An isoleucine on a strand of the target, a probable 3-hydroxyisobutyrate dehydrogenase from Actinomycetes, lay among several side chains of the starting design, a 70-residue minibinder. All structures and outcomes here were computed rather than measured, so even plausible effects on binding remain predictions.

Target sequence: MTGTGKSASDVVIVGAARTPFGKLLGAMGASITHCGPAGTGQAVKACNNMILAVHQIVLSEALVLGERLGLDPQAFFDVVSNATGNSWALSVNAPIPGLVKGSPANRDFEPGFAATLMLEDLGLAMEAAEQTDTDTVLGRIAANQYAKFVEGGNGGKGFSAIIDQVRHS

Starting binder sequence: GLGLSPEEVRAILNELRRSRDQASGEDRAVFARAVEAFEALARDDTPANRARYRALKDDLSRRGYAFNWP

Backbone model:
Amino acid sequence: MTGTGKSASDVVIVGAARTPFGKLLGAMGASITHCGPAGTGQAVKACNNMILAVHQIVLSEALVLGERLGLDPQAFFDVVSNATGNSWALSVNAPIPGLVKGSPANRDFEPGFAATLMLEDLGLAMEAAEQTDTDTVLGRIAANQYAKFVEGGNGGKGFSAIIDQVRHS
Amino acid sequence: GLGLSPEEVRAILNELRRSRDQASGEDRAVFARAVEAFEALARDDTPANRARYRALKDDLSRRGYAFNWP
């Protein structure tokens, strides 16, 4: 069985034509949206990446908890990727080798999107939260955890490598 | 590598070109440079080409554009 057992063939269209990681763009395809005047694109990106950072961390915590409860990571994936706990962080970017073909976990977390870049975006989100008096409790926690991860020398890894910090904390 | 399939490369390039063609003024020029930078990155995945493309994508974000890919 090639790949990680998600489908009968490469590419395609596994569940939707292809590998699950080949769905970075998915059925939606690539799109660029003009959100408004100067600054609105950065604002959307900061908000999106704050959400993504929290998703990646909580997913990592749930995966580690599941492992310690004796849950097979593949069983976790099969259930949760089809349930209300699903997210892009799981279905496309799962931080355990073998769950999603093409995810950084399969190549020692060689980035796509590096942890230091996620930290930068979280910094922008935290500045915006302060300037608008928005209490982003989970966003601040995520920023602190990624700051610790980067200070530990992991800034060049893909941001999903944060699971290693969760495992060893 | 980039971790992008040839289909994904093509989709990104087509969307950059579409956005260039719909933009005007300086935004159009920045999209045109982004097209060239992504073409170069697709041909030769080097740190310099990644940085050039990212800088242009960041410029477009500052100009009010959001991308549905990292």
């Amino acid at each position: 069985m090639t790949g990680t057992g998600k489908s009968a063939s490469d590419v395609v269209i596994v569940g939707a034509a292809r590998t699950p990681f080949g769905k970075l763009l998915g059925a939606m395809g690539a799109s660029i949206t003009h959100c408004g005047p100067a600054g609105t694109g950065q604002a959307v990106k900061a908000c999106n990446n704050m959400i993504l950072a929290v998703h990646q961390i909580v997913l990592s915590e749930a995966l580690v908890l599941g492992e310690r409860l004796g849950l097979d990571p593949q069983a976790f994936f099969d259930v949760v990727s089809n349930a209300t706990g699903n997210s892009w962080a799981l279905s496309v970017n799962a931080p355990i080798p073998g769950l999603v073909k093409g995810s950084p976990a399969n190549r020692d977390f060689e980035p796509g999107f590096a942890a230091t870049l996620m930290l930068e975006d979280l910094g922008l989100a935290m500045e915006a939260a302060e300037q608008t008096d928005t209490d982003t409790v989970l966003g601040r926690i995520a920023a602190n955890q990624y700051a610790k991860f980067v200070e530990g020398g992991n800034g060049g890894k893909g941001f999903s490598a944060i699971i290693d910090q969760v495992r060893h904390s | 590598g980039l971790g992008l399939s040839p289909e994904e490369v093509r989709a990104i390039l087509n969307e950059l070109r579409r956005s260039r063609d719909q933009a005007s003024g300086e935004d159009r020029a920045v999209f045109a440079r982004a097209v060239e930078a992504f073409e170069a990155l697709a041909r030769d995945d080097t740190p310099a080409n990644r940085a050039r493309y990212r800088a242009l994508k960041d410029d477009l974000s500052r100009r009010g554009y959001a991308f549905n890919w990292p």

That isoleucine, target I32, met binder E15, L16, F31, Y65, F67 and W69, while the binder's short strand paired with the target backbone at T33. Each variant was made from the current lead, initially the starting design, and compared with it.

Due to E15I and D58N, the predicted interaction was undermined. In the binder's first helix, E15 had lain against target A30, S31 and I32 and hydrogen-bonded to the I32 backbone; in the third, D58 had formed a salt bridge with target K45. Isoleucine cannot make that hydrogen bond and asparagine lacks the charge, but the variant could not be placed reliably, and neither loss was isolated.

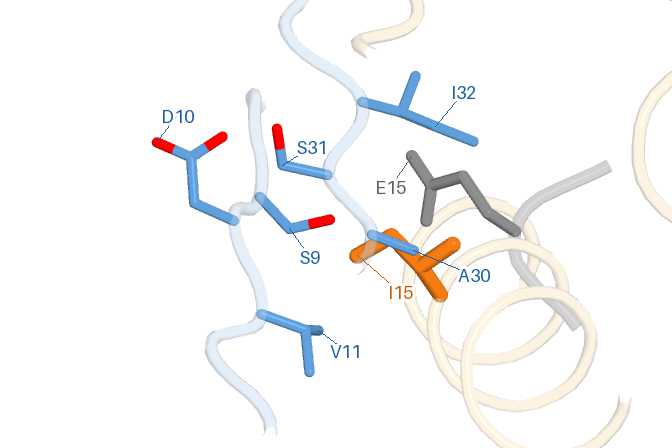
E15I near target A30, S31 and I32, with the old side chain gray, the new one orange and target residues blue. Each close-up shows one of several predicted models, with close polar atoms joined by dashes; the description keeps to bonds found in a majority of the models.

The D58M variant looked like a step backward in modelled binding. No dependable complex emerged, possibly because an uncharged, greasy side chain was a poor replacement for the acid facing target K45.

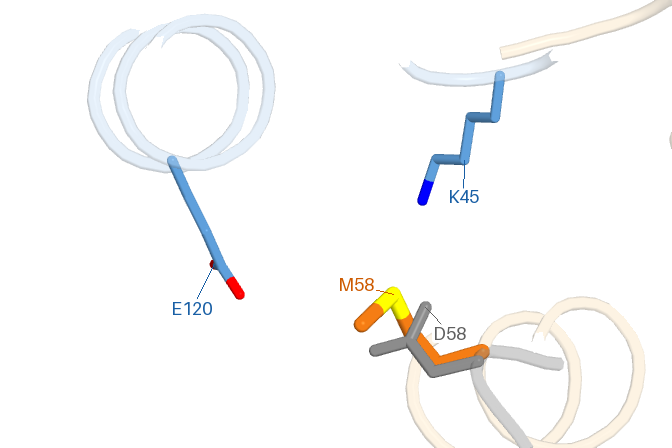
D58M with target K45 and E120.

G3R and A66S were examined together and were predicted to reduce binding. G3, in the binder's opening loop, had made no lasting contact, whereas the strand residue A66 had bonded through its backbone to target T33 and rested against V44. A hydroxyl may have suited that nonpolar neighbour poorly, although the binding mode was uncertain and the arginine could also have contributed.

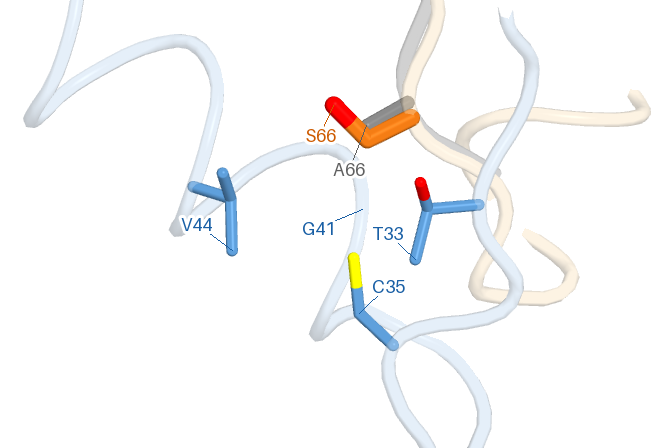
A66S with target T33, C35, G41 and V44.

With E8K and E15H, the computed affinity fell. E8, in the first helix, had touched target G22, L24 and L25 and hydrogen-bonded to the L24 backbone. The variant reversed that charge and removed the glutamate beside target I32, and without a trustworthy placement the two effects could not be separated.

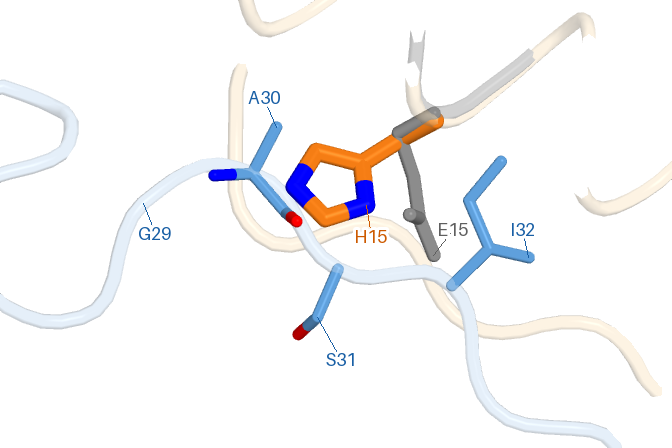
E15H near target G29, A30, S31 and I32, with the variant laid onto the earlier design's pose.

Predicted binding strength for the A66F variant was far higher than for the current lead. Phenylalanine kept the backbone bond to target T33 and the contact with V44, and also reached K45 and N48. The ring probably covered a stretch of target helix that alanine was too small to span. This variant became the lead.

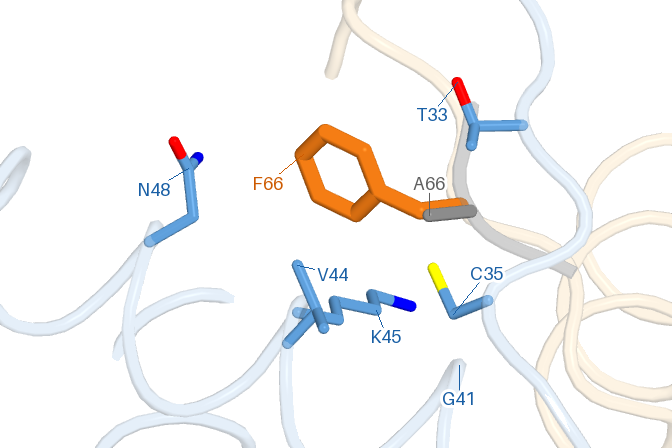
A66F with target T33, V44, K45 and N48.

The binder with D58Q and R63L roughly matched the current lead in predicted binding. Q58 gave up the salt bridge to target K45, and L63, at the end of the third helix, lost a backbone hydrogen bond to target H34 and only grazed H34, G36 and A38. Binder I12 and W69 gained contacts with target L25 and L24, respectively. The salt bridge thus appeared dispensable in this background, and the lead was retained.

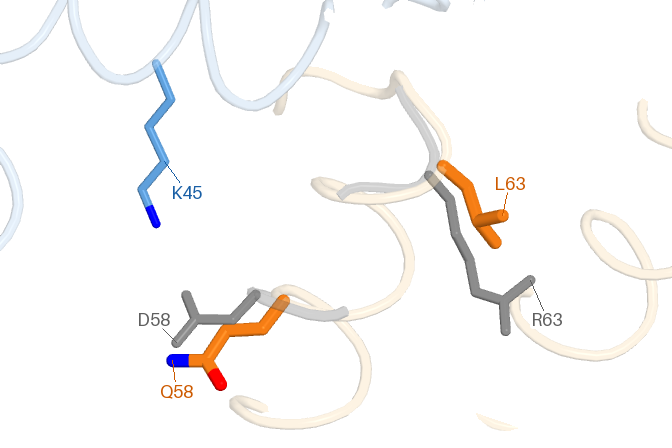
R63L and D58Q, with target K45.

Following R50K, the modelled interaction was essentially undisturbed. The third-helix arginine had hydrogen-bonded to the backbone of target P111, while lysine found no regular partner. Binder R18 gained a bond to the target I32 backbone, which may have offset the loss. The substitution was not kept.

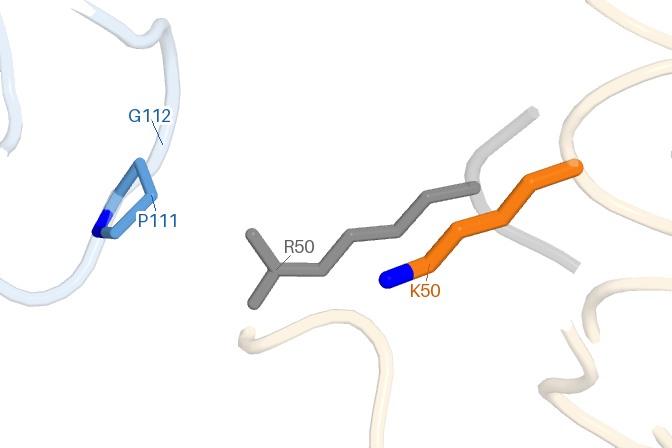
R50K with target P111 and G112.

The E15D and F31N variant looked like a setback for predicted binding. The shorter D15 met target G29 and A30 and bonded to the backbone of A30 instead of I32, while N31, in the second helix, lost the ring's contact with I32. Binder I12 picked up target A30, but R54, D58 and S61 lost their links to target L117, K45 and Q42. Loosening the hold on I32 may have shifted the whole binder.

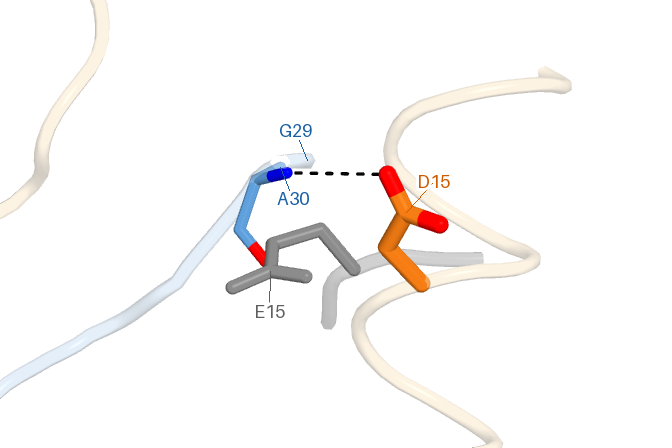
E15D with target G29 and A30, the old binder laid onto the new pose.

F31W was tested alone and was predicted to weaken binding. Tryptophan still touched target I32, but binder L16 no longer did, suggesting that the larger ring crowded the nonpolar cluster.

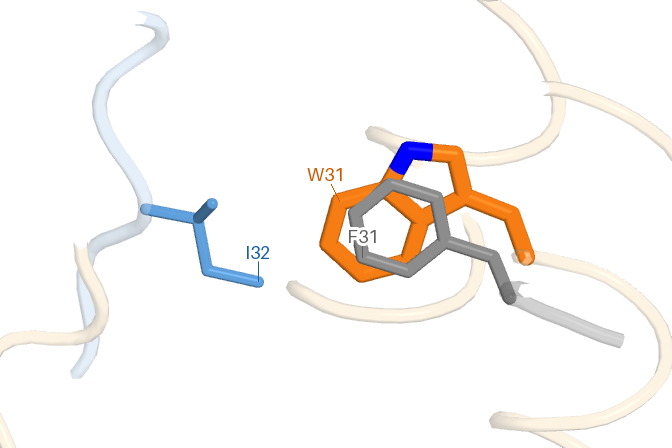
F31W with target I32.

With F66M, the expected affinity fell sharply. Phenylalanine had spanned target V44, K45 and N48, whereas the methionine variant had no well-defined position on the target. Hydrophobicity alone was apparently insufficient, and the flat, rigid ring probably mattered.

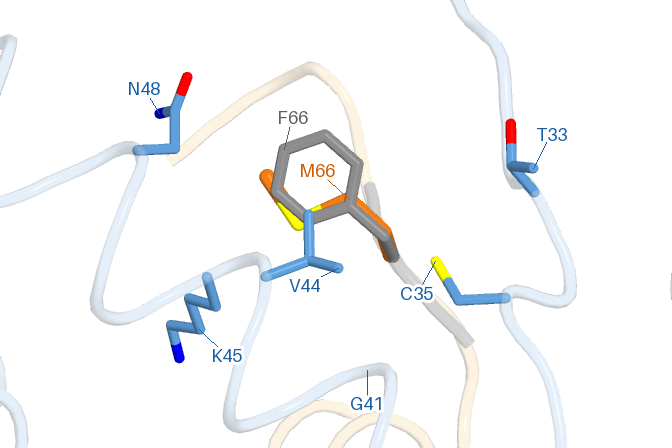
F66M with target T33, V44, K45 and N48.

Modelled binding for the G1M and P70Q variant was stronger than for the current lead. At the binder's N-terminus, M1 lost glycine's backbone bond to target R107 and gained no lasting contact. At the C-terminus, P70 had by then been lying against target W88 and F113; Q70 kept F113 and hydrogen-bonded to target N49. This pairing of amides was a plausible source of the gain, though it was not isolated. Both substitutions were carried forward.

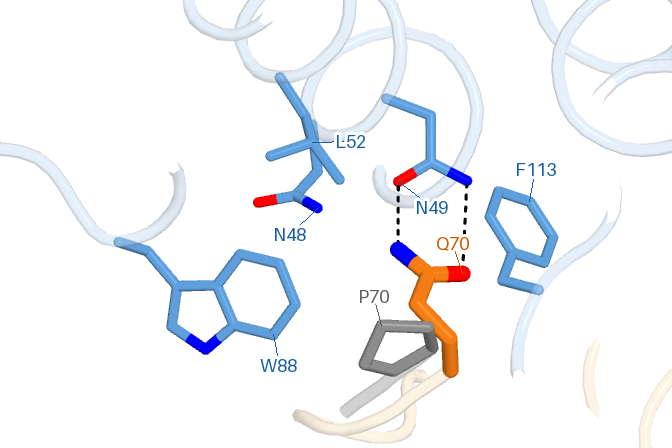
P70Q with target N49, W88 and F113.

The binder with A11M and W69Y underperformed the current lead in the predictions. In the first helix, A11 had only brushed target A30, while M11 reached L25 and G29. In the terminal loop, W69 had covered target A30, S31 and I32, whereas Y69 met L25 and A30. The smaller ring's withdrawal from I32 may have outweighed the new contacts.

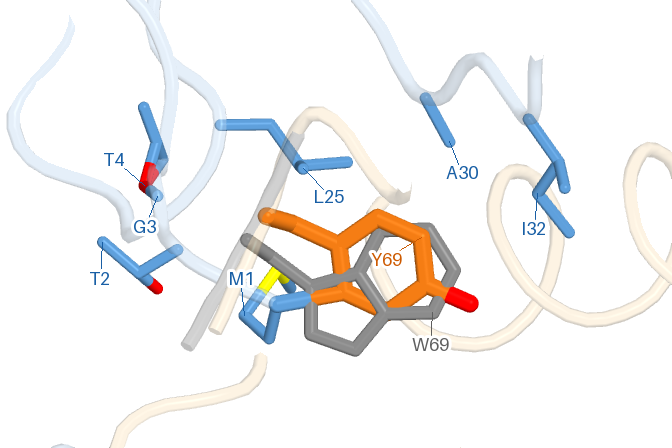
W69Y with target L25, A30 and I32.

Due to A11D and S61T, the predicted interaction was reinforced. D11 remained marginal, skimming target G29 and A30. In the third helix, S61 had shared a backbone hydrogen bond with target Q42, while T61 instead nestled against G41, Q42 and K45; binder R63 also lost its bond to target H34. Threonine's extra methyl group may have improved the fit to the target helix, but the pair was only tested together. This variant became the lead.

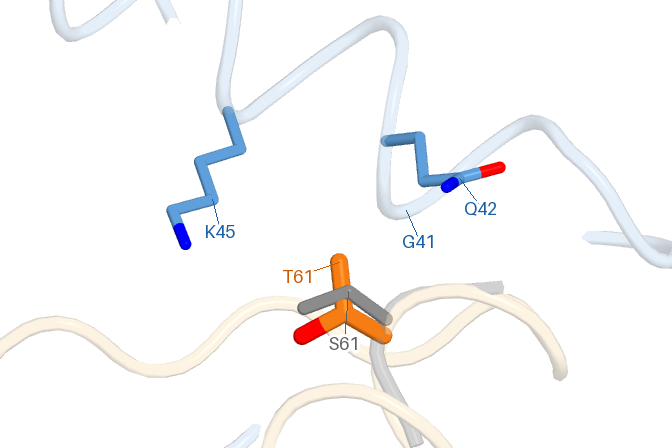
S61T with target G41, Q42 and K45.

The R43A variant looked neutral for computed binding and was not adopted. Neither side chain at this second-helix position made sustained contact with the target.

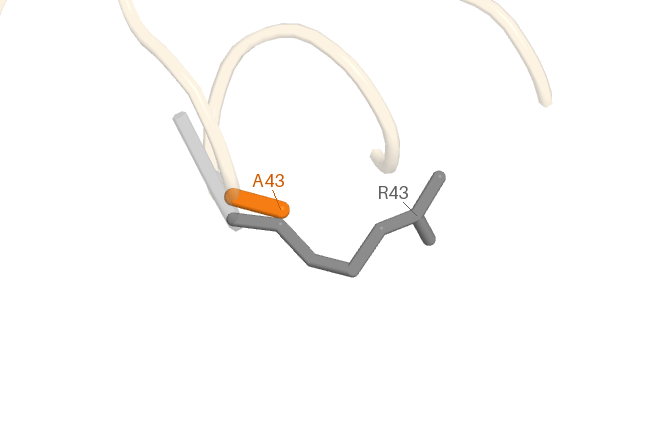
R43A, with no target residue close enough to be drawn.

P6E was examined next and was predicted to do little to binding. Both residues, early in the first helix, stayed clear of the target, and proline was retained.

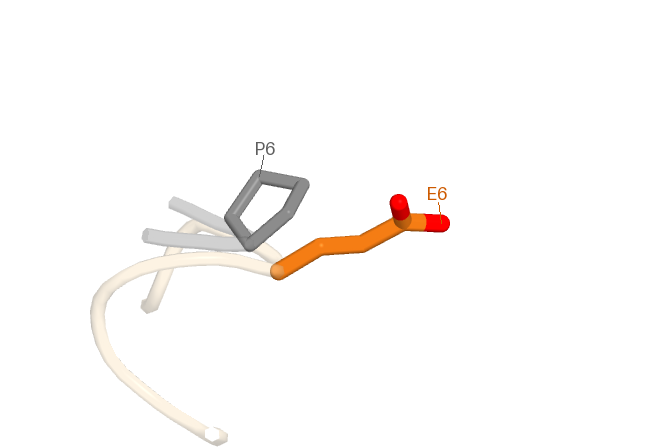
P6E, with no target residue near enough to show.

With S5D and N49R, the modelled affinity stayed about where it was. These binder positions, in the opening loop and third helix, did not engage the target before or after, and the lead was unchanged.

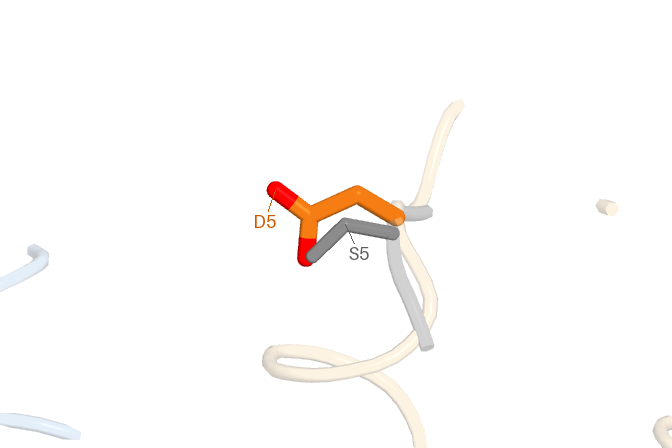
S5D, with no target residue within drawing range.

Predicted binding strength for the F31H and R62A variant was far lower than for the current lead. The more polar H31 made only glancing contact with target I32. A62, in the third helix, kept the backbone bond to target G39 but lost arginine's contact with Q42. Binder E15 also let go of target S31 and I32, while binder I12 gained A30. Disruption around I32 was a likely contributor, although the share due to R62A was unknown.

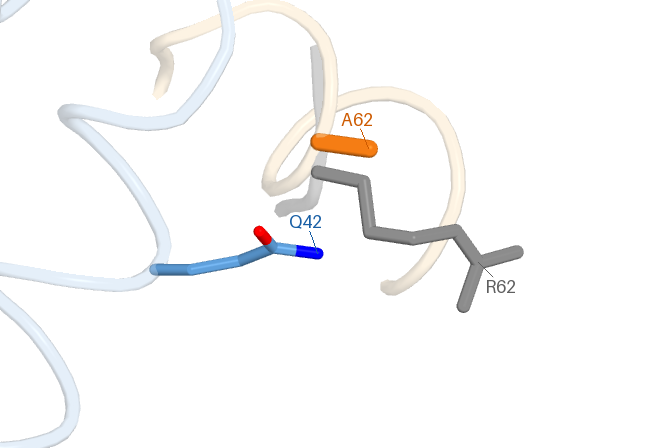
R62A with target Q42.

The best design overall carried G1M, A11D, S61T, A66F and P70Q. It was predicted to bind far better than the starting design, with a confidently modelled interface.

Final binder sequence: MLGLSPEEVRDILNELRRSRDQASGEDRAVFARAVEAFEALARDDTPANRARYRALKDDLTRRGYFFNWQ

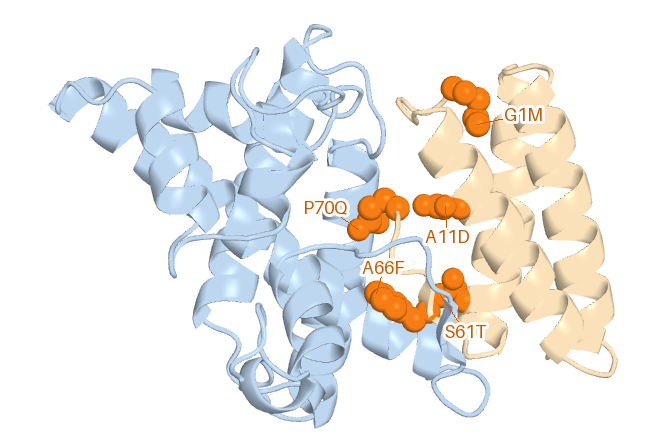
The whole final complex, with the target pale blue, the binder pale orange and side chains that differ from the start as orange spheres.

The predictions favored a binder that enclosed target I32 with nonpolar and aromatic side chains, here L16, F31, Y65, F67 and W69, and formed backbone hydrogen bonds to target S31, T33, C35 and G39 through N68, F66, G64 and R62. The clearest preference was for phenylalanine over alanine or methionine at binder position 66, lying across target V44, K45 and N48. Phenylalanine was also preferred at 31, where tryptophan fared worse, as did variants carrying smaller polar residues.

On evidence from paired substitutions only, the predictions also favored glutamate at binder position 15 to reach the target I32 backbone, arginine at 62 and threonine at 61 against target Q42, tryptophan at 69, and glutamine at 70 beside target N49. The salt bridge to target K45 appeared optional in a design carrying F66, and changes away from the interface offered little. The main things to avoid were crowding or thinning the cluster around target I32 and giving up the ring at binder position 66.